Our starting design is a 93-residue minibinder that lies with one strand along a strand of its target, bacterial 6-phosphofructokinase isozyme 2, and rests two helices on the neighboring surface.

The target sequence is: MTAIFTLTLAPSLDSATVTAQIYPEGKLRCTSPIFEPGGGGINVARAIVHLGGHATAIFPVGGATGQHLRDLLLEEHVTVDTVEAKDWTRQNLHVHTESTGEQYRFVMPGAALTDDEFLQLEQKALAFIAAIFWRSAVACRRALIPKSFVS

The binder begins as: MTEIEKTEKIVEEIEKMIENSDDDNDYLAVFFFLGQKQILVNGFVGFDANDPEVDALIEYFQKVFKELGEELAEEYKKQGLKLEYEMKVFKKN

Here is the predicted structure of the unmutated complex.
């Protein structure tokens, strides 16, 4: 019996785009962005699914960016268990330059979670942990069924 | 390959990913709960923060996991079994 969950407190909706070159003080023309999920625990959950396993990702989602993040994970067949957050899910921007092949990463902070949002996330993780322990206790009781009753 | 063996290989690959990450702002707490030979229980807790309050949360989950593990171990002992489990935490400073 196995079960895996991840908890990400500050997930992100990451955008990736391409520009010819980076220079100050002007408009930098970019390609249409590609969106990807971001966040350490979220990326662990994605990796587990890619490797043929199963994981439940627990994270907050807020605003349109949070809805987009959740939809991207569902499209990748990641199991999600989300808490609605008051503030928008933070964003990061990755820009690749064609002229140099260099990558620029703009990392933006998010708003702090409210106490209630934090508590809901904590309770979801605790509920998952409790369910694992309950299943293990049930399996333990079944392991004590004597082989003589089966054979 | 058994489900337990498959899960153990997946956990190994995730541990390598965590150790080899060059992401400065991320760290992950990884919990392993290895049941008796017939049961493997795992929990990953991933955190994406340089927030000092994350350390307090990790400590809280470590305490909760230990308390529940001790309760489960007592249930195993009542049934003549020994619970085997391991808890690991990974942090980036």
């Amino acid at each position: 019996m196995t079960a895996i969950f991840t908890l990400t407190l500050a997930p992100s909706l990451d955008s990736a785009t391409v520009t010819a070159q980076i220079y100050p003080e002007g408009k930098l023309r970019c390609t249409s962005p590609i969106f990807e999920p971001g966040g350490g625990g979220i990326n662990v959950a994605r990796a587990i699914v890619h490797l043929g396993g199963h994981a439940t990702a627990i994270f907050p989602v807020g605003g349109a960016t949070g809805q987009h993040l959740r939809d991207l994970l569902l499209e990748e067949h990641v199991t999600v268990d989300t808490v609605e957050a008051k503030d928008w899910t933070r964003q990061n921007l990755h820009v690749h330059t064609e002229s140099t092949g260099e990558q620029y990463r703009f990392v933006m902070p998010g708003a702090a979670l409210t106490d209630d949002e934090f508590l809901q996330l904590e309770q979801k993780a605790l509920a998952f942990i409790a369910a694992i322990f309950w299943r293990s206790a049930v399996a333990c009781r079944r392991a004590l069924i004597p082989k003589s009753f089966v054979s | 390959m058994t489900e337990i063996e498959k899960t153990e290989k997946i956990v190994e690959e995730i541990e390598k990913m965590i150790e080899n990450s060059d992401d400065d702002n991320d760290y992950l707490a990884v919990f392993f709960f290895l049941g008796q030979k017939q049961i493997l229980v795992n929990g990953f807790v991933g955190f994406d923060a340089n927030d000092p309050e994350v350390d307090a949360l990790i400590e809280y989950f470590q305490k909760v996991f230990k308390e529940l593990g001790e309760e489960l171990a007592e249930e195993y002992k009542k049934q003549g079994l020994k619970l085997e489990y391991e808890m690991k935490v990974f942090k980036k400073n």

Every structure and every change in binding here is computed, and none is measured.

In the binder's second strand, L40, N42 and F44 make backbone hydrogen bonds along the target's M1 to T6. The binder's first helix sets I10, I14 and M17 against a target helix bearing V44, A47, I48 and L51. Its second helix runs over a mostly hydrophobic stretch of the target, from F118 past L126 and F133 to L144. We compare each mutant with the reference, the best design so far.

We begin with I39T, in the binder's second strand, and the prediction is essentially unchanged. Isoleucine only grazes the target's M1, and the smaller, more polar threonine holds no lasting contact, so there seems little to lose.

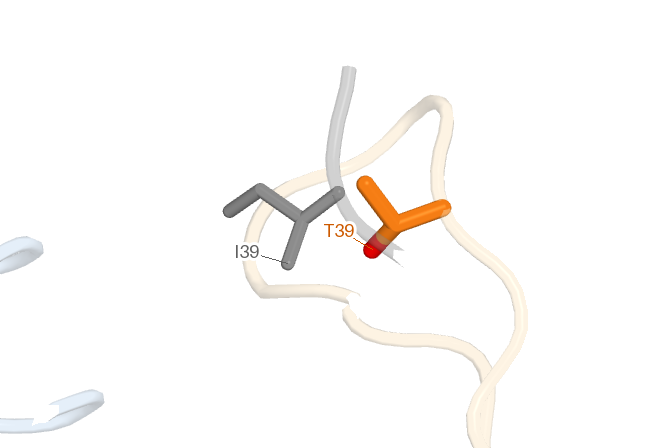
I39T is shown with the old binder laid onto the new pose, the old side chain gray and the new one orange; target residues, blue in close-ups, are too distant to appear. Dashes in these pictures mark polar contacts in a single prediction; the description keeps to bonds found in a majority of the models.

Further along that strand, V45M comes out level in the calculation. Valine rests against the target's F5 and L7, whereas the longer, flexible methionine settles on neither. The binder's T7 also loses its hydrogen bond to target T2. The contacts do not explain why these losses cost nothing evident.

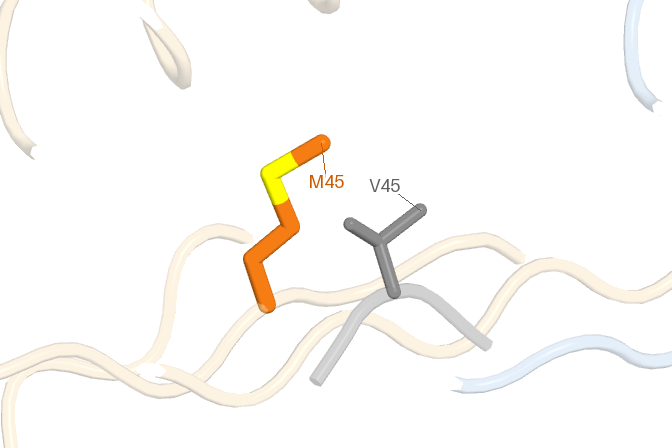
V45M appears with the old binder overlaid on the new pose and no target residue in range.

D48K reverses a charge on the same strand, and the calculation has no preference. The aspartate brushes target T8, A10, G39 and G40; the lysine finds no regular partner. The binder shifts, and its D23 picks up a salt bridge with target R105, without a net predicted benefit.

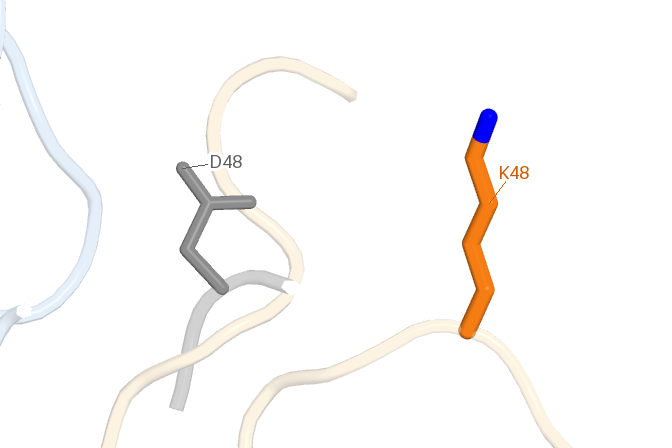
This overlay of the old binder on the new pose shows D48K, with no target residue near enough to draw.

The double mutant L40F/F44Y is neither favored nor disfavored by the calculation. Both original residues pair with the target's backbone, while their side chains meet target T2 and V44, respectively. Neither larger replacement stays in contact. The binder moves, and L28 in its first strand now makes a backbone hydrogen bond with target L7, so one pairing may be standing in for another.

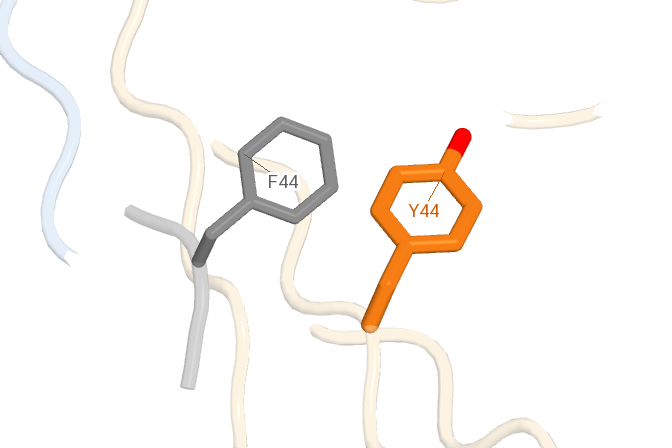
F44Y is seen with the old binder superimposed on the new pose and no target residue nearby.

With G46V, again in the second strand, the prediction holds steady. Glycine lightly touches target T6, L7, T8 and G41. Valine adds a branched hydrophobic side chain, but in this model it makes no consistent contact.

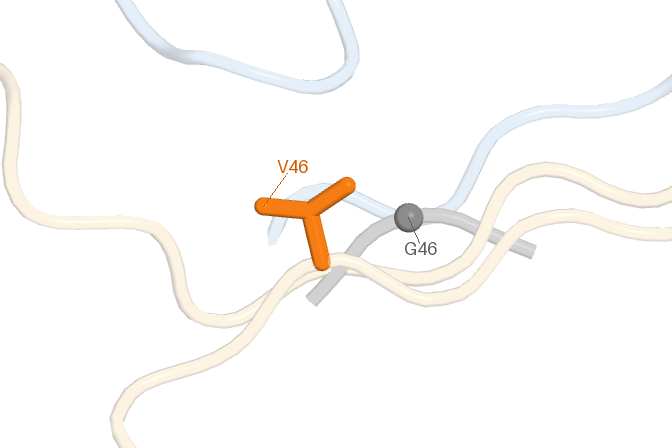
G46V is drawn with the old binder laid over the new pose, beyond reach of any target residue.

Now we go to the end of the binder's second helix, where Q79N ties with the reference in the prediction. The shorter amide still lies against target C140 and L144, so the extra length of glutamine appears dispensable. The pose moves, and binder T7 stops packing against target T2.

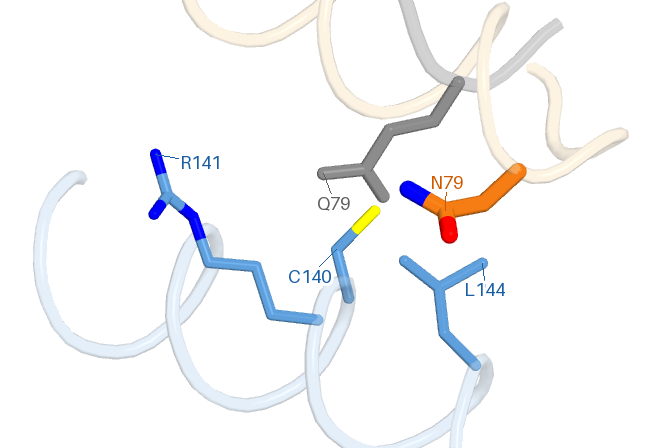
Q79N is shown beside target C140, R141 and L144.

In the first strand, D26T makes no real difference to the calculation. Aspartate just reaches target G40, and the uncharged threonine has no stable partner. The hydrogen bond from binder T7 to target T2 disappears again, without apparent cost.

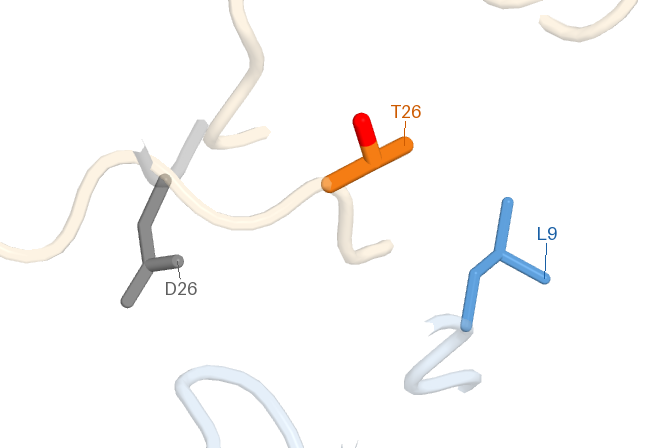
D26T appears near target L9, with the old binder overlaid on the new pose.

L68I/L72Y changes the second helix and comes out even in the prediction. Both positions keep their hold on target F133. Isoleucine adds target A130, while tyrosine retains A137 and trades S136 for W134. As the binder shifts, its L28 pairs with target L7, but its E75 loses a salt bridge to target R141. Gains and losses plausibly cancel.

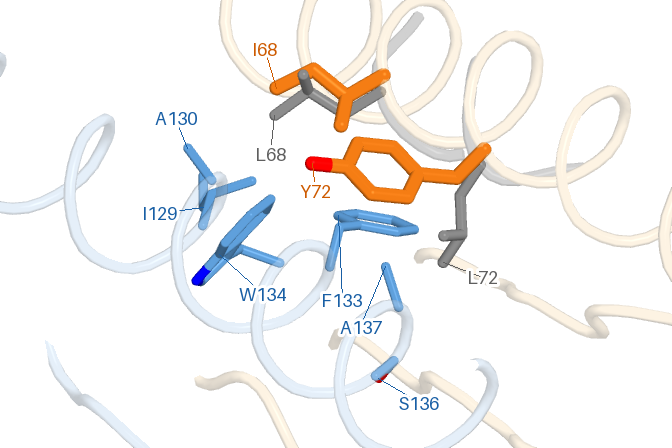
L68I and L72Y are shown among target I129, A130, F133, W134, S136 and A137.

F47M, back in the second strand, leaves the prediction where it stands. The aromatic ring and the flexible methionine both skim target L7 and L9, one loose hydrophobic contact replacing another. Our reference is still the starting design.

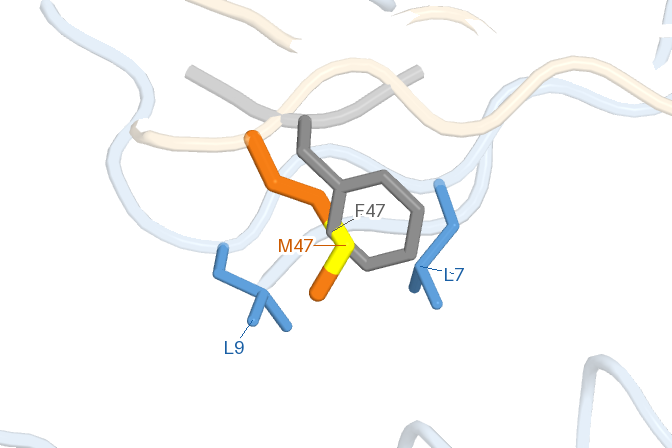
F47M is pictured with target L7 and L9.

Next is L28Q, in the first strand, and it is strongly favored by the calculation. Leucine sits against target G40 and V44, yet the polar glutamine has no lasting contact at all. Instead, the binder resettles. Its E3 gains packing against target M1 and T2 and a hydrogen bond to the T2 backbone, while its F61 leaves target A125 and L126 and its F65 leaves target F133. The benefit probably comes from this new seating. L28Q becomes the reference.

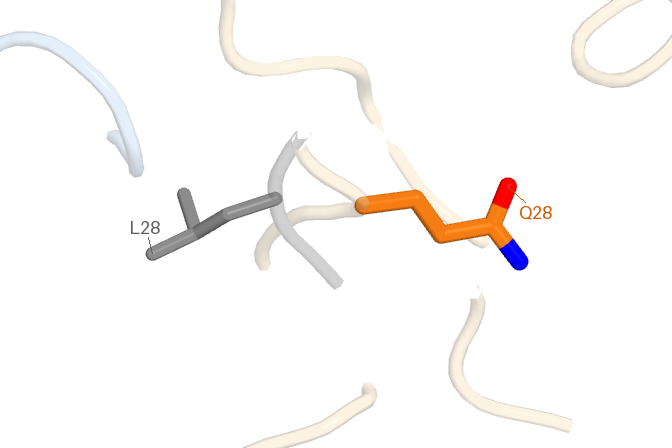
L28Q is displayed with the old binder laid onto the new pose and no target residue close by.

On that background, L68F comes out far behind in the prediction. In the reference, this second-helix leucine now rests on target L126 and I129. Phenylalanine keeps I129 but leaves L126 for A130 and F133. The binder moves, and although its L57 and F61 gain contacts, its first helix gives up packing on target T2, I4 and L51. A rigid ring may be too bulky for this seat, with effects reaching across the interface.

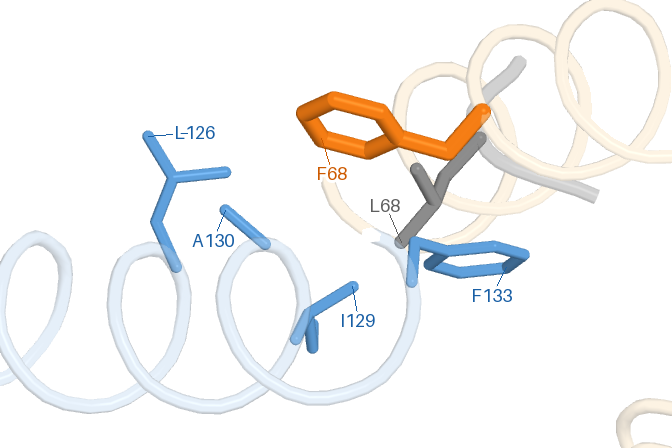
L68F faces target L126, I129, A130 and F133, with the old binder superimposed on the new pose.

Q28L/L57Q restores the first-strand leucine and puts glutamine in the second helix, and it comes out ahead in the prediction. Position 28 has no persistent target contact before or after, so leucine does not reclaim its original seat. At position 57, packing against target F118 gives way to a light touch on target L9. Elsewhere, binder N25, Y27 and V30 gain target G40, V44 and F5, respectively, while binder D23 loses a salt bridge to target R105 and binder F44 loses some packing.

We cannot divide this step's gain between the two substitutions. But this mutant, our new reference, differs from the start only by L57Q, so the predicted advantage over the start does not require glutamine at 28.

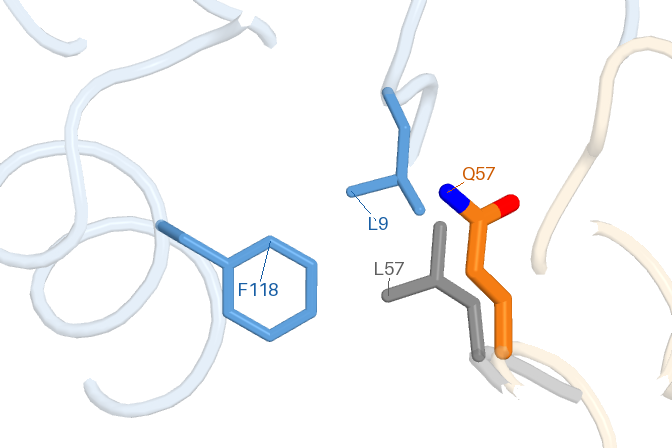
L57Q is shown with target L9 and F118.

The calculation rates L68R/Y76F, both in the second helix, on a par with the reference. Arginine keeps target L126, presumably through its long aliphatic stem, but loses I129. Phenylalanine preserves the packing on target F133 and A137, though without a hydroxyl it cannot hydrogen bond to their backbone. The salt bridge from binder E75 to target R141 also goes, suggesting that these polar links are not essential.

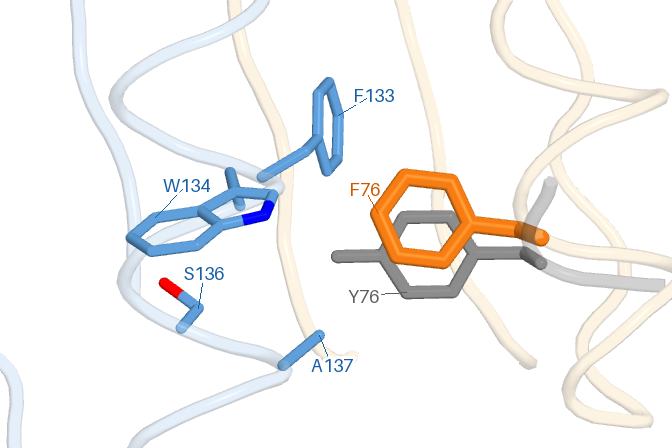
Y76F appears alongside target F133, W134, S136 and A137.

For G46V/Y60H, the predicted result is a draw. Valine maintains the second strand's backbone hydrogen bond to target L7 and adds packing on G40 and G41. In the second helix, histidine does what tyrosine does, lying against target F118 and E122 and hydrogen bonding to E122. Binder N25 and Y27 lose their contacts around target G40, which may offset what valine adds.

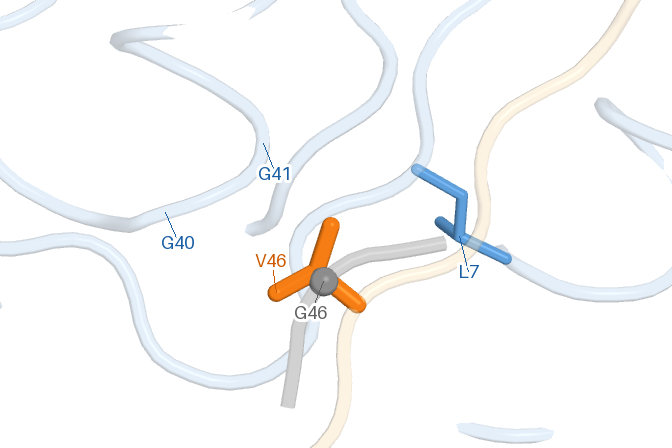
G46V is drawn with target L7, G40 and G41.

V41D, in the second strand, is heavily disfavored by the calculation. Valine nestles among target F128, I129, I132 and F133, and aspartate retains only I132. Binder E3, V30 and F32 lose packing too. The likely reason is that a carboxylate must shed water to enter this hydrophobic cluster and finds no polar side chain there in return.

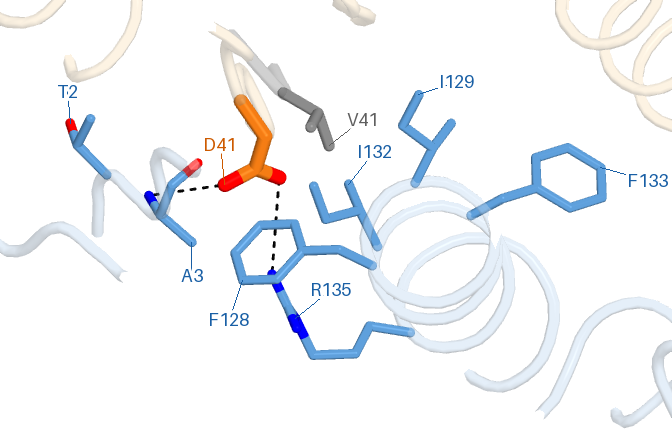
V41D is shown amid target T2, A3, F128, I129, I132, F133 and R135.

Taken alone, L68I is a wash in the prediction. Isoleucine covers target L126 and I129 just as leucine does, although binder F65 loses touch with L126. This fits the idea that the site accommodates aliphatic chains more readily than a broad ring.

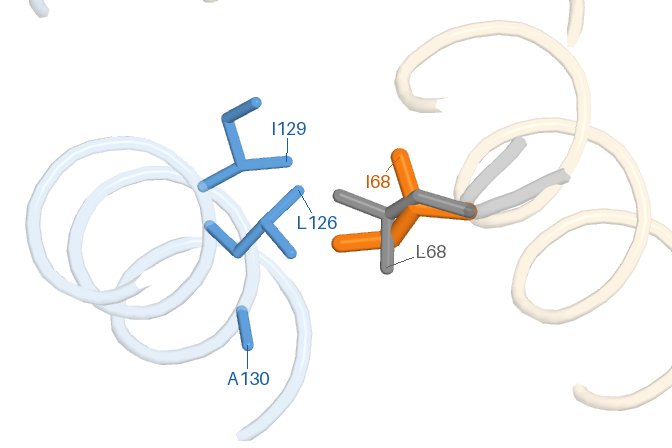
L68I sits beside target L126, I129 and A130.

With V45P/F65W, the design falls far behind in the prediction. Position 45 moves from target L7 to A10, and position 65 keeps target L126 and I129 but exchanges F5 for A125. The binder shifts, gaining contacts through Q38 and I39 and losing others through E3 and V30. Proline may distort the pairing strand, and tryptophan may crowd the second helix's seat, but we cannot separate their effects.

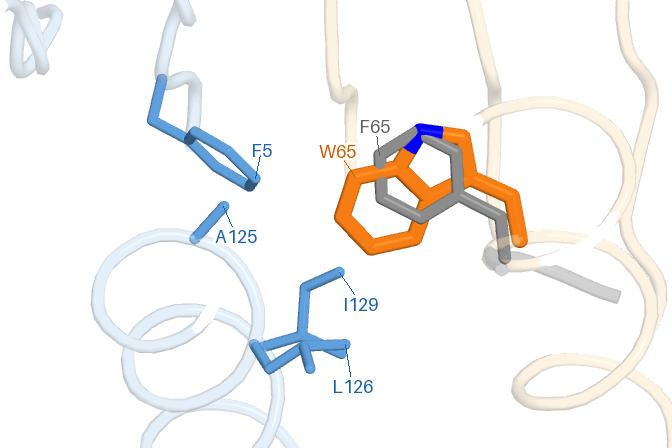
F65W is pictured with target F5, A125, L126 and I129.

F31I, in the first strand, is favored by the calculation and is carried forward. Neither phenylalanine nor isoleucine keeps any regular contact with the target. Elsewhere, binder V41 loses target I129, and binder Y76 loses its hydrogen bond to the backbone of target A137. These contacts do not explain the gain. Isoleucine suits strands, so an effect on the binder's own fold is one possibility.

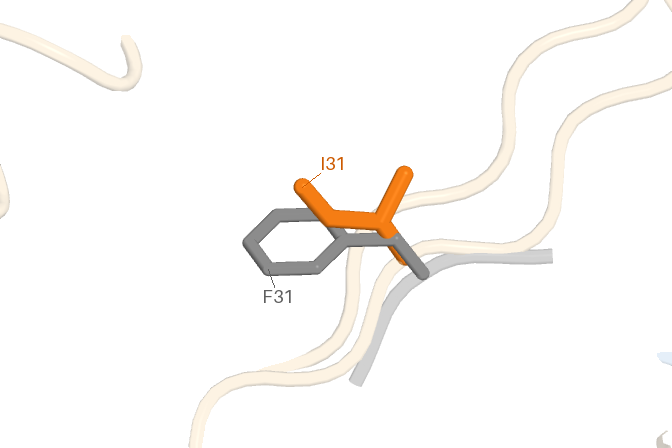
F31I is shown with no target residue close enough to include.

That makes F31I/L57Q the best design overall, far ahead of the start in the prediction and with a confidently modelled interface.

Its sequence is: MTEIEKTEKIVEEIEKMIENSDDDNDYLAVIFFLGQKQILVNGFVGFDANDPEVDAQIEYFQKVFKELGEELAEEYKKQGLKLEYEMKVFKKN

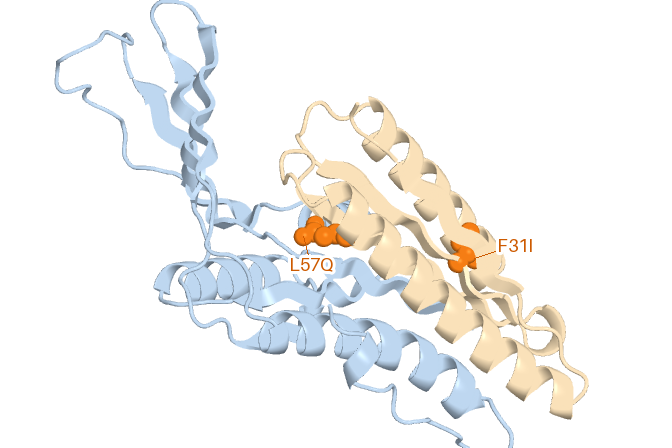
The whole final complex has the target in pale blue and the binder in pale orange, with the side chains from F31I and L57Q as orange spheres.

So what does this target want from a binder? The predictions favor a strand, here binder residues 38 to 46, whose backbone pairs with target M1 to L7, with a compact hydrophobic side chain at 41 facing target F128, I132 and F133. In the first helix, the favored design has polar E3 and T7 hydrogen bonding to target T2, and aliphatic I10, I14 and M17 covering the target helix from V44 to L51. In the second, aromatic Y60, F61 and F65, aliphatic V64, L68 and L72, and a ring at 76 cover the target from F118 to F133.

The calculation also favors glutamine over leucine at binder position 57 and isoleucine over phenylalanine at 31, though neither packs firmly on the target, so positions outside the main contacts deserve attention. It argues against a negative charge at 41, phenylalanine at 68, and proline at 45 combined with tryptophan at 65.